The target is a HAD-superfamily hydrolase (subfamily IA, variant 3) from Halanaerobium.

Target sequence: MIKAVIFDMDGVIVDSEPIYEKADKEIFQRYGINLSDKELQNYIGVNLLDIWTDLFNKYHFKGEYKDYEVEDFIEEHVHGHYKVLSESDELALMPGIKEWFEYFKAKSYKMIIASSSYEPIIELIYQKFGLAKYMEGYVDGNSVEKGKPEPDIFLQAAENLGVKAEECLVIEDSEHGISAANQAGMKSIGFDRDTDYNQDLSSADILIKEFNQQNLEKLSL

Starting minibinder: MTEEDLVGLTKLEVHQKFYDAWMELHEELIALSAQRARAGGAERARVEAQIARVRAEFERYWNMFKR

The predicted pose of the binder on its target:
């Protein structure tokens, strides 16, 4: 019996990737990194550690950045994301997700966010959209030992809610996230909003393209 | 920035203050790195010591911010 819903944040609750793309281009340009739109798309959904590790293998940084380590770039990148999110008039809830929050709340499901993002990013979005009305908080990527596809973040979310893994439904838009849910022993919804992010969600228990009433009825909760 | 500067702030306001402090240190680090590139001898050693101090404070603010 499902008693809890665990939400990924980016690409599920909010359509944040387009907002990040502008900041990402500015940051890469500042460092002299010239990526095609295709290359930038390949980084969508990838955590900053993996991104910067890959970039360190490809680029030779000059001038004031020549002594930077991967963590220094991550720090600047997180602050860049924070800035564009805090200033954005375009950041919005994913269409239909609020109706799904209301449905789950009306049915007394516990709800929590599990996101690979750093806590200040999650808190900014959490406050901007008043998510405390629905959620019992969040688990950030830095609070667990291993990130997705490892199950750690989802197991921590279940623990925070006081529920068993088999009582959880995970909603995710990434291959790594679905893998993490499967490894946690949780039921999963793959949210495939038909973007060019090239995520293989085929191992999810349920695939949806929209947060609508018809798809809510399919959940058999 | 001091603990007194944080009294009475929401969590979001605290994050914004750490973000602002981090940006100031980042700009200082960029300027110092440019100075190091032009410096020699004792001036280079002084600038390198300043860079080390700024980077240590960077790490402190980053650790406070990301929590």
């Amino acid at each position: 019996m499902i008693k809890a819903v665990i939400f990924d944040m980016d690409g599920v609750i909010v359509d944040s990737e387009p907002i990040y793309e502008k900041a990402d281009k500015e940051i890469f340009q500042r460092y002299g990194i010239n990526l095609s739109d295709k290359e930038l798309q390949n980084y969508i959904g990838v955590n900053l550690l993996d991104i910067w590790t890959d970039l360190f293998n490809k680029y030779h940084f000059k001038g004031e950045y020549k002594d930077y380590e991967v963590e220094d770039f991550i720090e600047e990148h997180v602050h860049g994301h924070y800035k564009v999110l805090s200033e954005s008039d375009e950041l919005a809830l994913m269409p239909g997700i609020k109706e799904w929050f209301e449905y789950f709340k009306a049915k007394s499901y516990k709800m929590i966010i599990a996101s690979s993002s750093y806590e200040p990013i999650i808190e900014l979005i959490y406050q901007k959209f008043g998510l405390a009305k629905y959620m019992e908080g969040y688990v950030d990527g830095n609070s667990v030992e291993k990130g997705k596809p490892e199950p750690d973040i989802f197991l921590q979310a279940a623990e925070n809610l006081g529920v068993k893994a088999e009582e959880c439904l995970v909603i995710e838009d990434s291959e790594h996230g679905i893998s993490a849910a499967n490894q946690a022993g949780m039921k999963s919804i793959g949210f495939d909003r038909d973007t060019d992010y090239n995520q293989d969600l085929s191992s999810a228990d349920i695939l949806i393209k929209e947060f609508n009433q018809q798809n809510l009825e399919k959940l058999s909760l | 920035m001091t603990e007194e500067d944080l009294v009475g702030l929401t969590k979001l306001e605290v994050h914004q203050k750490f973000y602002d402090a981090w940006m100031e240190l980042h700009e200082e680090l960029i300027a110092l790195s440019a100075q190091r590139a032009r410096a020699g001898g004792a001036e280079r050693a002084r600038v390198e010591a300043q860079i080390a101090r700024v980077r240590a404070e960077f790490e402190r603010y980053w650790n406070m911010f990301k929590r």

All structures and affinity changes here are computed predictions, which only experiments could confirm.

## Design 1: Y to H at position 19

Mutating Y to H at position 19, in the binder's first helix, was expected to enhance affinity greatly. The starting binder could not be placed reliably on the target, whereas this one settled with H19 hydrogen-bonded to target H79 and nestled against H79, Y82 and K83. A compact ring with polar nitrogens plausibly suited this partly aromatic, partly polar patch. The design became the template, the basis for further mutation and comparison.

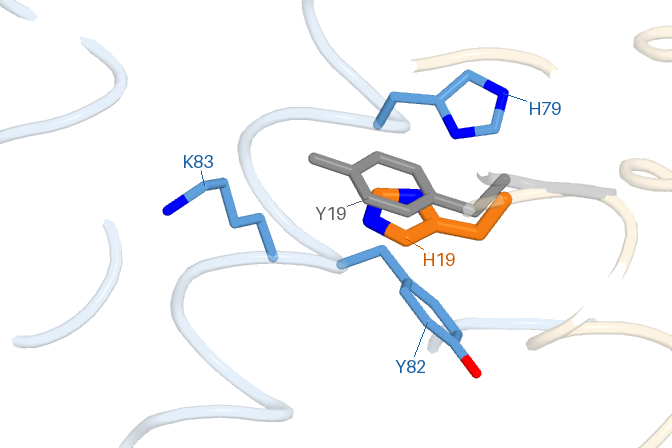
Y to H at position 19, with the old side chain gray, the new one orange, and target H79, Y82 and K83 blue. In every panel, a dashed line is a polar contact in that particular model; only those that persist from model to model count as bonds in the text.

## Design 2: W to T at position 22

Changing W to T at position 22 was expected to reduce affinity sharply. In the template, W22 lay across target E75, E76 and H79 from helix 1; with threonine, no dependable binding mode emerged. The short side chain probably could not replace the broad face of the indole, and W22 stayed.

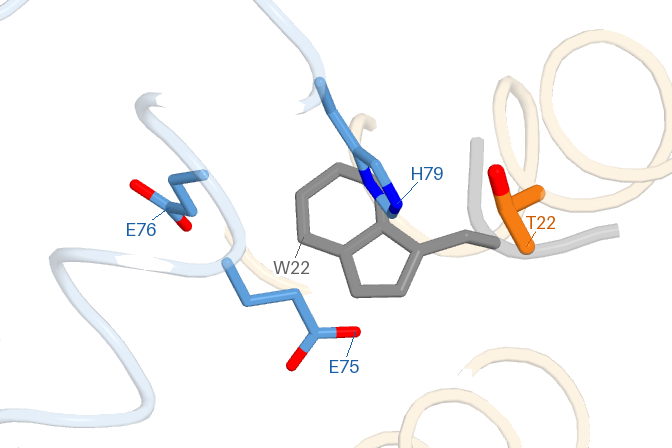
W to T at position 22, beside target E75, E76 and H79.

## Design 3: K to F at position 11

K to F at position 11, early in helix 1, was expected to reduce affinity severely and was dropped. K11 had formed a salt bridge with target E119 and leaned against E123. Phenylalanine offered these acidic residues no countercharge, which may explain why the binder's placement became uncertain.

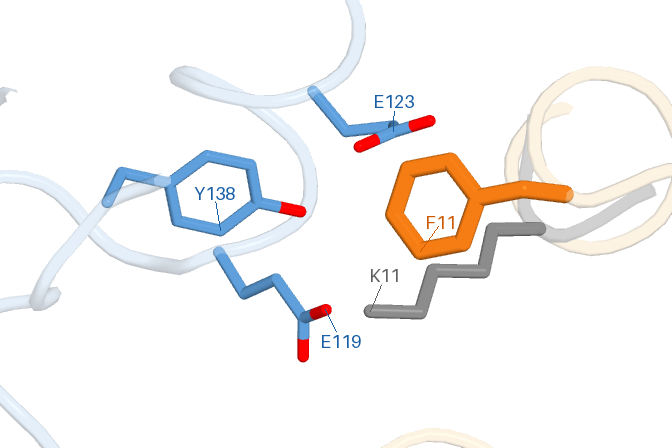
K to F at position 11, overlaid on the template's pose near target E119, E123 and Y138.

## Design 4: H to S at position 19

With H to S at position 19, the expectation was reduced affinity. Serine still hydrogen-bonded to target H79 and touched Y82, but gave up the packing against H79 and K83. Adjustments elsewhere, including hydrogen bonds from binder H15 and H26 to target E119 and E76 respectively, did not compensate. This suggested that histidine's ring mattered beyond its hydrogen bond, and H19 was retained.

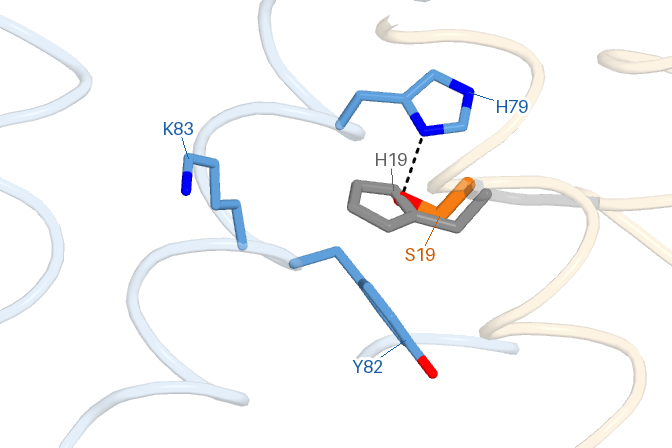
H to S at position 19, with target H79, Y82 and K83.

## Design 5: R to K at position 55

In helix 2, R to K at position 55 was expected to leave affinity about the same. The arginine's salt bridge to target D72 disappeared, and the shorter lysine only grazed Y68. That bridge apparently contributed little on balance. The template kept R55.

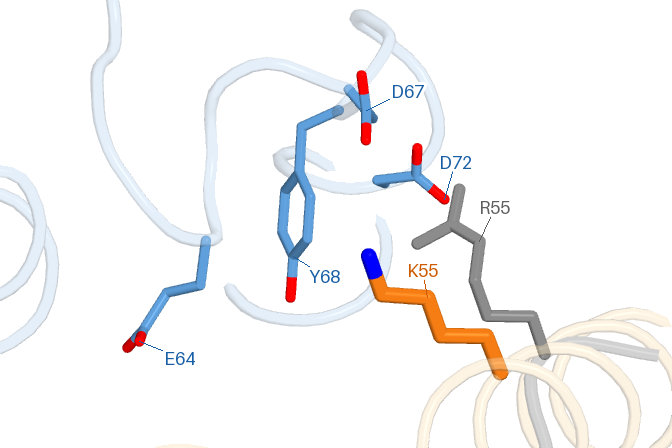
R to K at position 55, near target E64, D67, Y68 and D72.

## Design 6: K to V at position 11

The mutation K to V at position 11 was expected to reduce affinity greatly. Valine could not pair with target E119 as lysine had, and the complex was no longer well defined. Since small and large hydrophobic residues fared alike, the likely cause was the loss of a long, positively charged side chain. K11 remained.

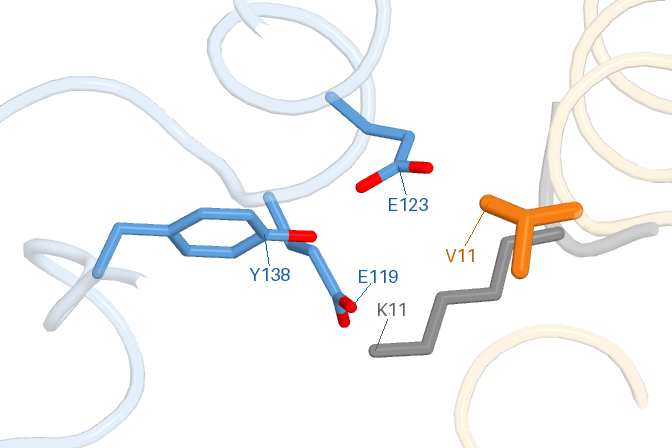
K to V at position 11, superimposed on the template's pose beside target E119, E123 and Y138.

## Design 7: R to M at position 36

Predicted affinity hardly moved with R to M at position 36, late in helix 1. R36 had hydrogen-bonded to the backbone of target E64 and formed a salt bridge with D67, both loop residues, while methionine found no lasting partner. Such links may gain little when water competes for them. The mutation was not adopted.

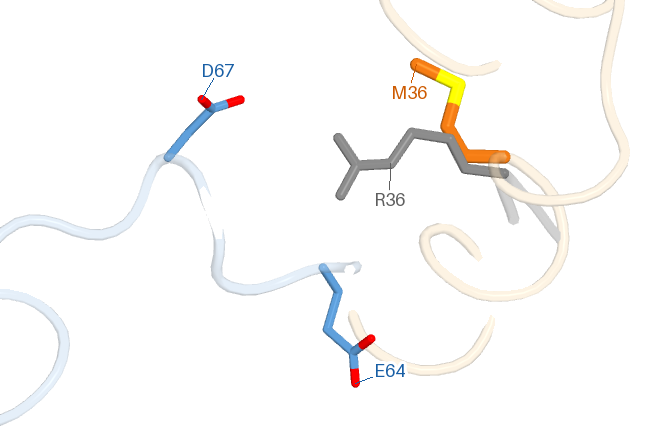
R to M at position 36, with target E64 and D67.

## Design 8: S to E at position 33

S to E at position 33, also in helix 1, was expected to enhance affinity. Serine had merely brushed target E64, but glutamate made a salt bridge with target R30 and a hydrogen bond to Y68. Its added length and negative charge seemed to bring new partners within reach. This became the template, carrying H19 and E33.

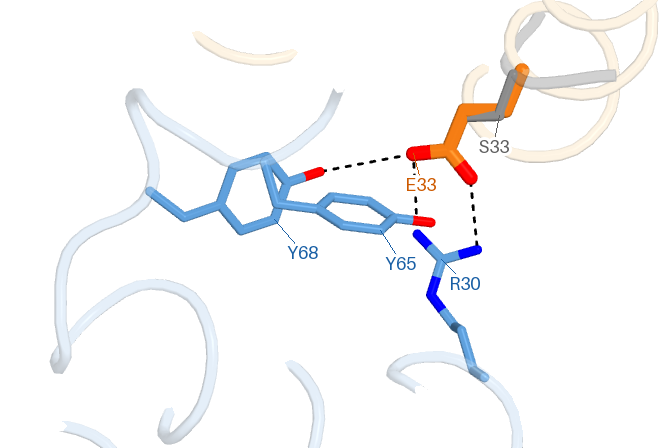
S to E at position 33, with the earlier binder overlaid on the new pose near target R30, Y65 and Y68.

## Design 9: E to R at position 59

Reversing a charge on helix 2, E to R at position 59, had essentially no expected effect on affinity. Glutamate had made no persistent contact, whereas arginine formed salt bridges with target E69, D72 and E75 and rested against E71. Binder W62, however, lost its packing against target H79. That loss, or the cost of stripping water from the charges, may have offset the gain. E59 stayed.

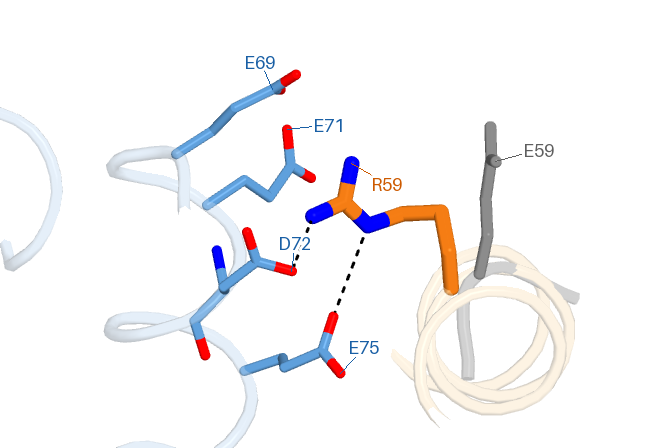
E to R at position 59, among target E69, E71, D72 and E75.

## Design 10: F to M at position 58

Mutating F to M at position 58, in helix 2, was expected to enhance affinity. Either side chain only skimmed target E75, so the local contacts did not explain the gain. Elsewhere, binder R36 recovered its hydrogen bond to the target's E64 backbone, perhaps reflecting a subtle shift of the helices. M58 joined H19 and E33 in the template.

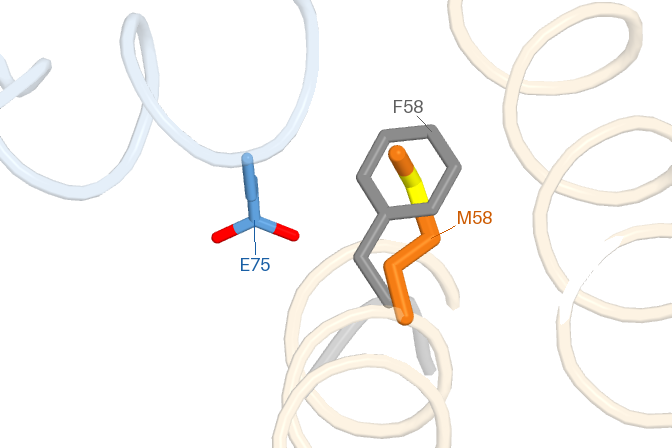
F to M at position 58, next to target E75.

## Design 11: K to R at position 11

K to R at position 11 was expected to leave affinity roughly unchanged. Arginine preserved the salt bridge to target E119 and the packing against E123, supporting the idea that this site needed a long, positive side chain. Additional contacts, from binder H15 to target E119 and from binder I30 and E33 to target R30, brought no clear advantage. The template kept lysine.

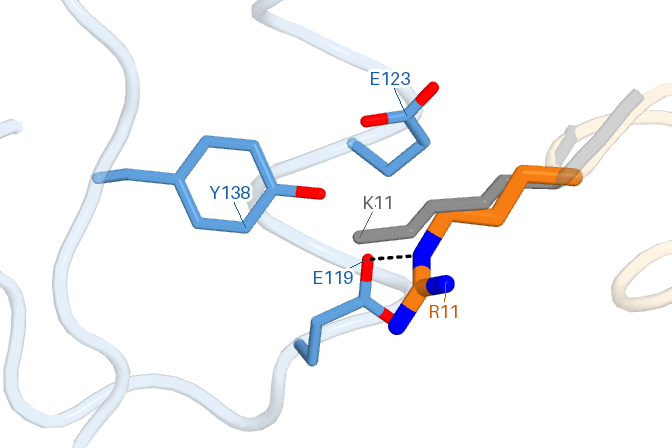
K to R at position 11, with target E119, E123 and Y138.

## Design 12: H to Y at position 15

For H to Y at position 15, in helix 1, expected affinity was similar to the template's. Histidine had sat against target Y82, E119, P120 and E123. Tyrosine held on to P120 and E123 and hydrogen-bonded to E119, while binder Q16 picked up a hydrogen bond to target Y82. It looked like an even trade between polar rings, and H15 remained.

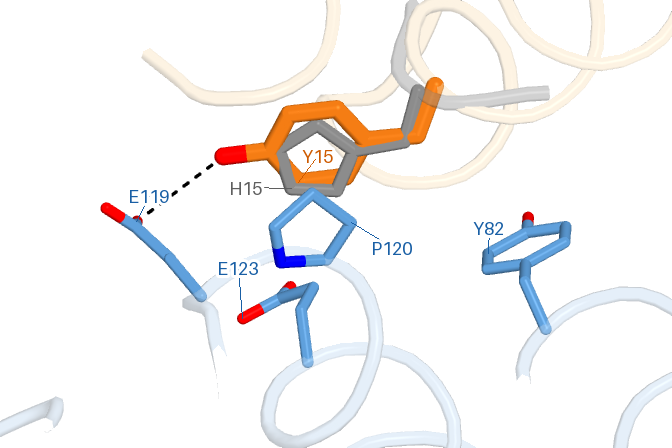
H to Y at position 15, beside target Y82, E119, P120 and E123.

## Design 13: W to N at position 22

W to N at position 22 was expected to reduce affinity steeply. In this template, W22 hydrogen-bonded to target E75 as well as covering E75, E76 and H79; the mutant had no convincing placement. Asparagine, like threonine, can donate a hydrogen bond, so the missing ingredient was probably the large aromatic surface. The mutation was discarded.

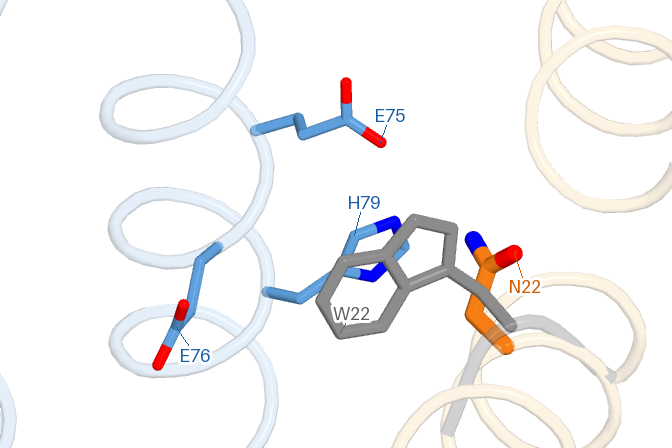
W to N at position 22, overlaid on the template's pose against target E75, E76 and H79.

## Design 14: R to Y at position 44

Changing R to Y at position 44, in helix 2, was predicted to be about neutral for affinity. Arginine had made only glancing contact with target E64, and tyrosine engaged nothing consistently. The position appeared peripheral, and the template was left alone.

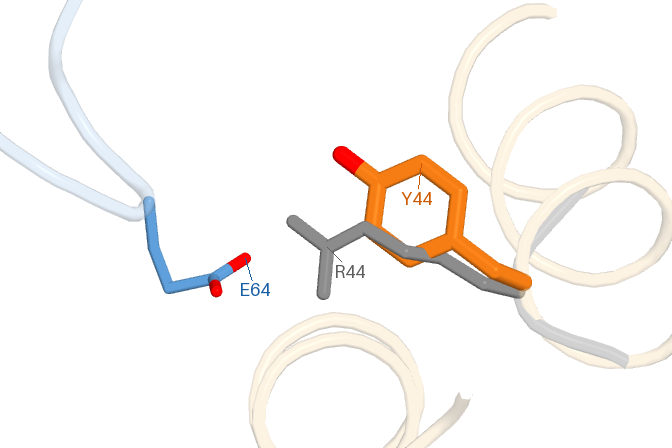
R to Y at position 44, near target E64.

## Design 15: H to Y at position 19

H to Y at position 19, restoring the starting residue, was expected to make little difference to affinity. Tyrosine still lay against target H79, Y82 and K83, but without the hydrogen bond to H79. Binder H15 and H26 lost packing against target Y82 and E76 respectively, and binder R36 lost its hydrogen bond to the E64 backbone.

The same choice of residue had mattered greatly in design 1. Since then the binder had acquired E33 and M58, which together may have steadied the complex enough to tolerate tyrosine, although their separate roles in this were untested. H19 was kept.

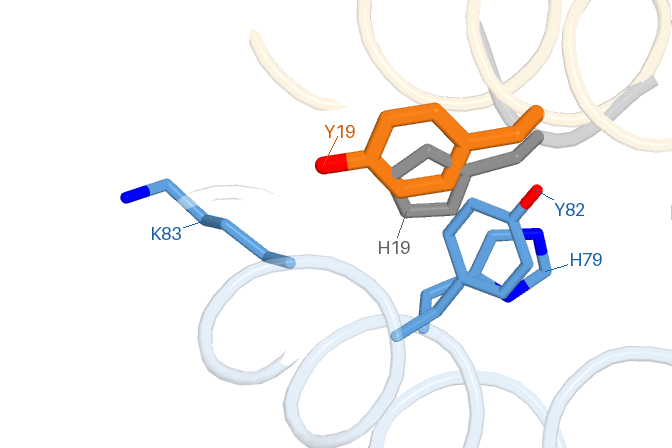
H to Y at position 19, with target H79, Y82 and K83.

## The resulting binder

The best overall was design 10, which combined Y to H at position 19, S to E at position 33 and F to M at position 58. Together these were expected to enhance affinity greatly over the start, and the interface was modelled with confidence.

Final sequence: MTEEDLVGLTKLEVHQKFHDAWMELHEELIALEAQRARAGGAERARVEAQIARVRAEMERYWNMFKR

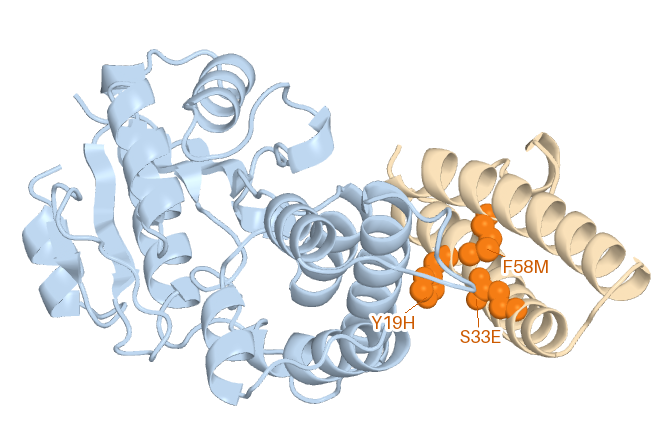
The whole final complex, with the target pale blue, the binder pale orange and side chains that differ from the start as orange spheres.

## What this target wants

The predictions favored an interface anchored on helix 1: lysine or arginine at position 11 facing target E119 and E123, and tryptophan at 22 spread over target E75, E76 and H79. Histidine was the most dependable choice at 19, offering target H79 both packing and a hydrogen bond; tyrosine matched it only in the improved background. Either ring served at 15. Glutamate was preferred at 33, within reach of target Y68 and, less consistently, R30, and methionine at 58, for reasons that remained unclear.

On helix 2, binder W62, F65 and K66 covered a surface including target E71, V78, Y82 and Y118, but were never mutated. Changing the salt bridges at 36, 55 and 59, or the outlying residue at 44, did little to predicted affinity. What the predictions argued against was a hydrophobic residue in place of the charge at 11, or a small polar residue in place of the ring at 19 or, especially, 22.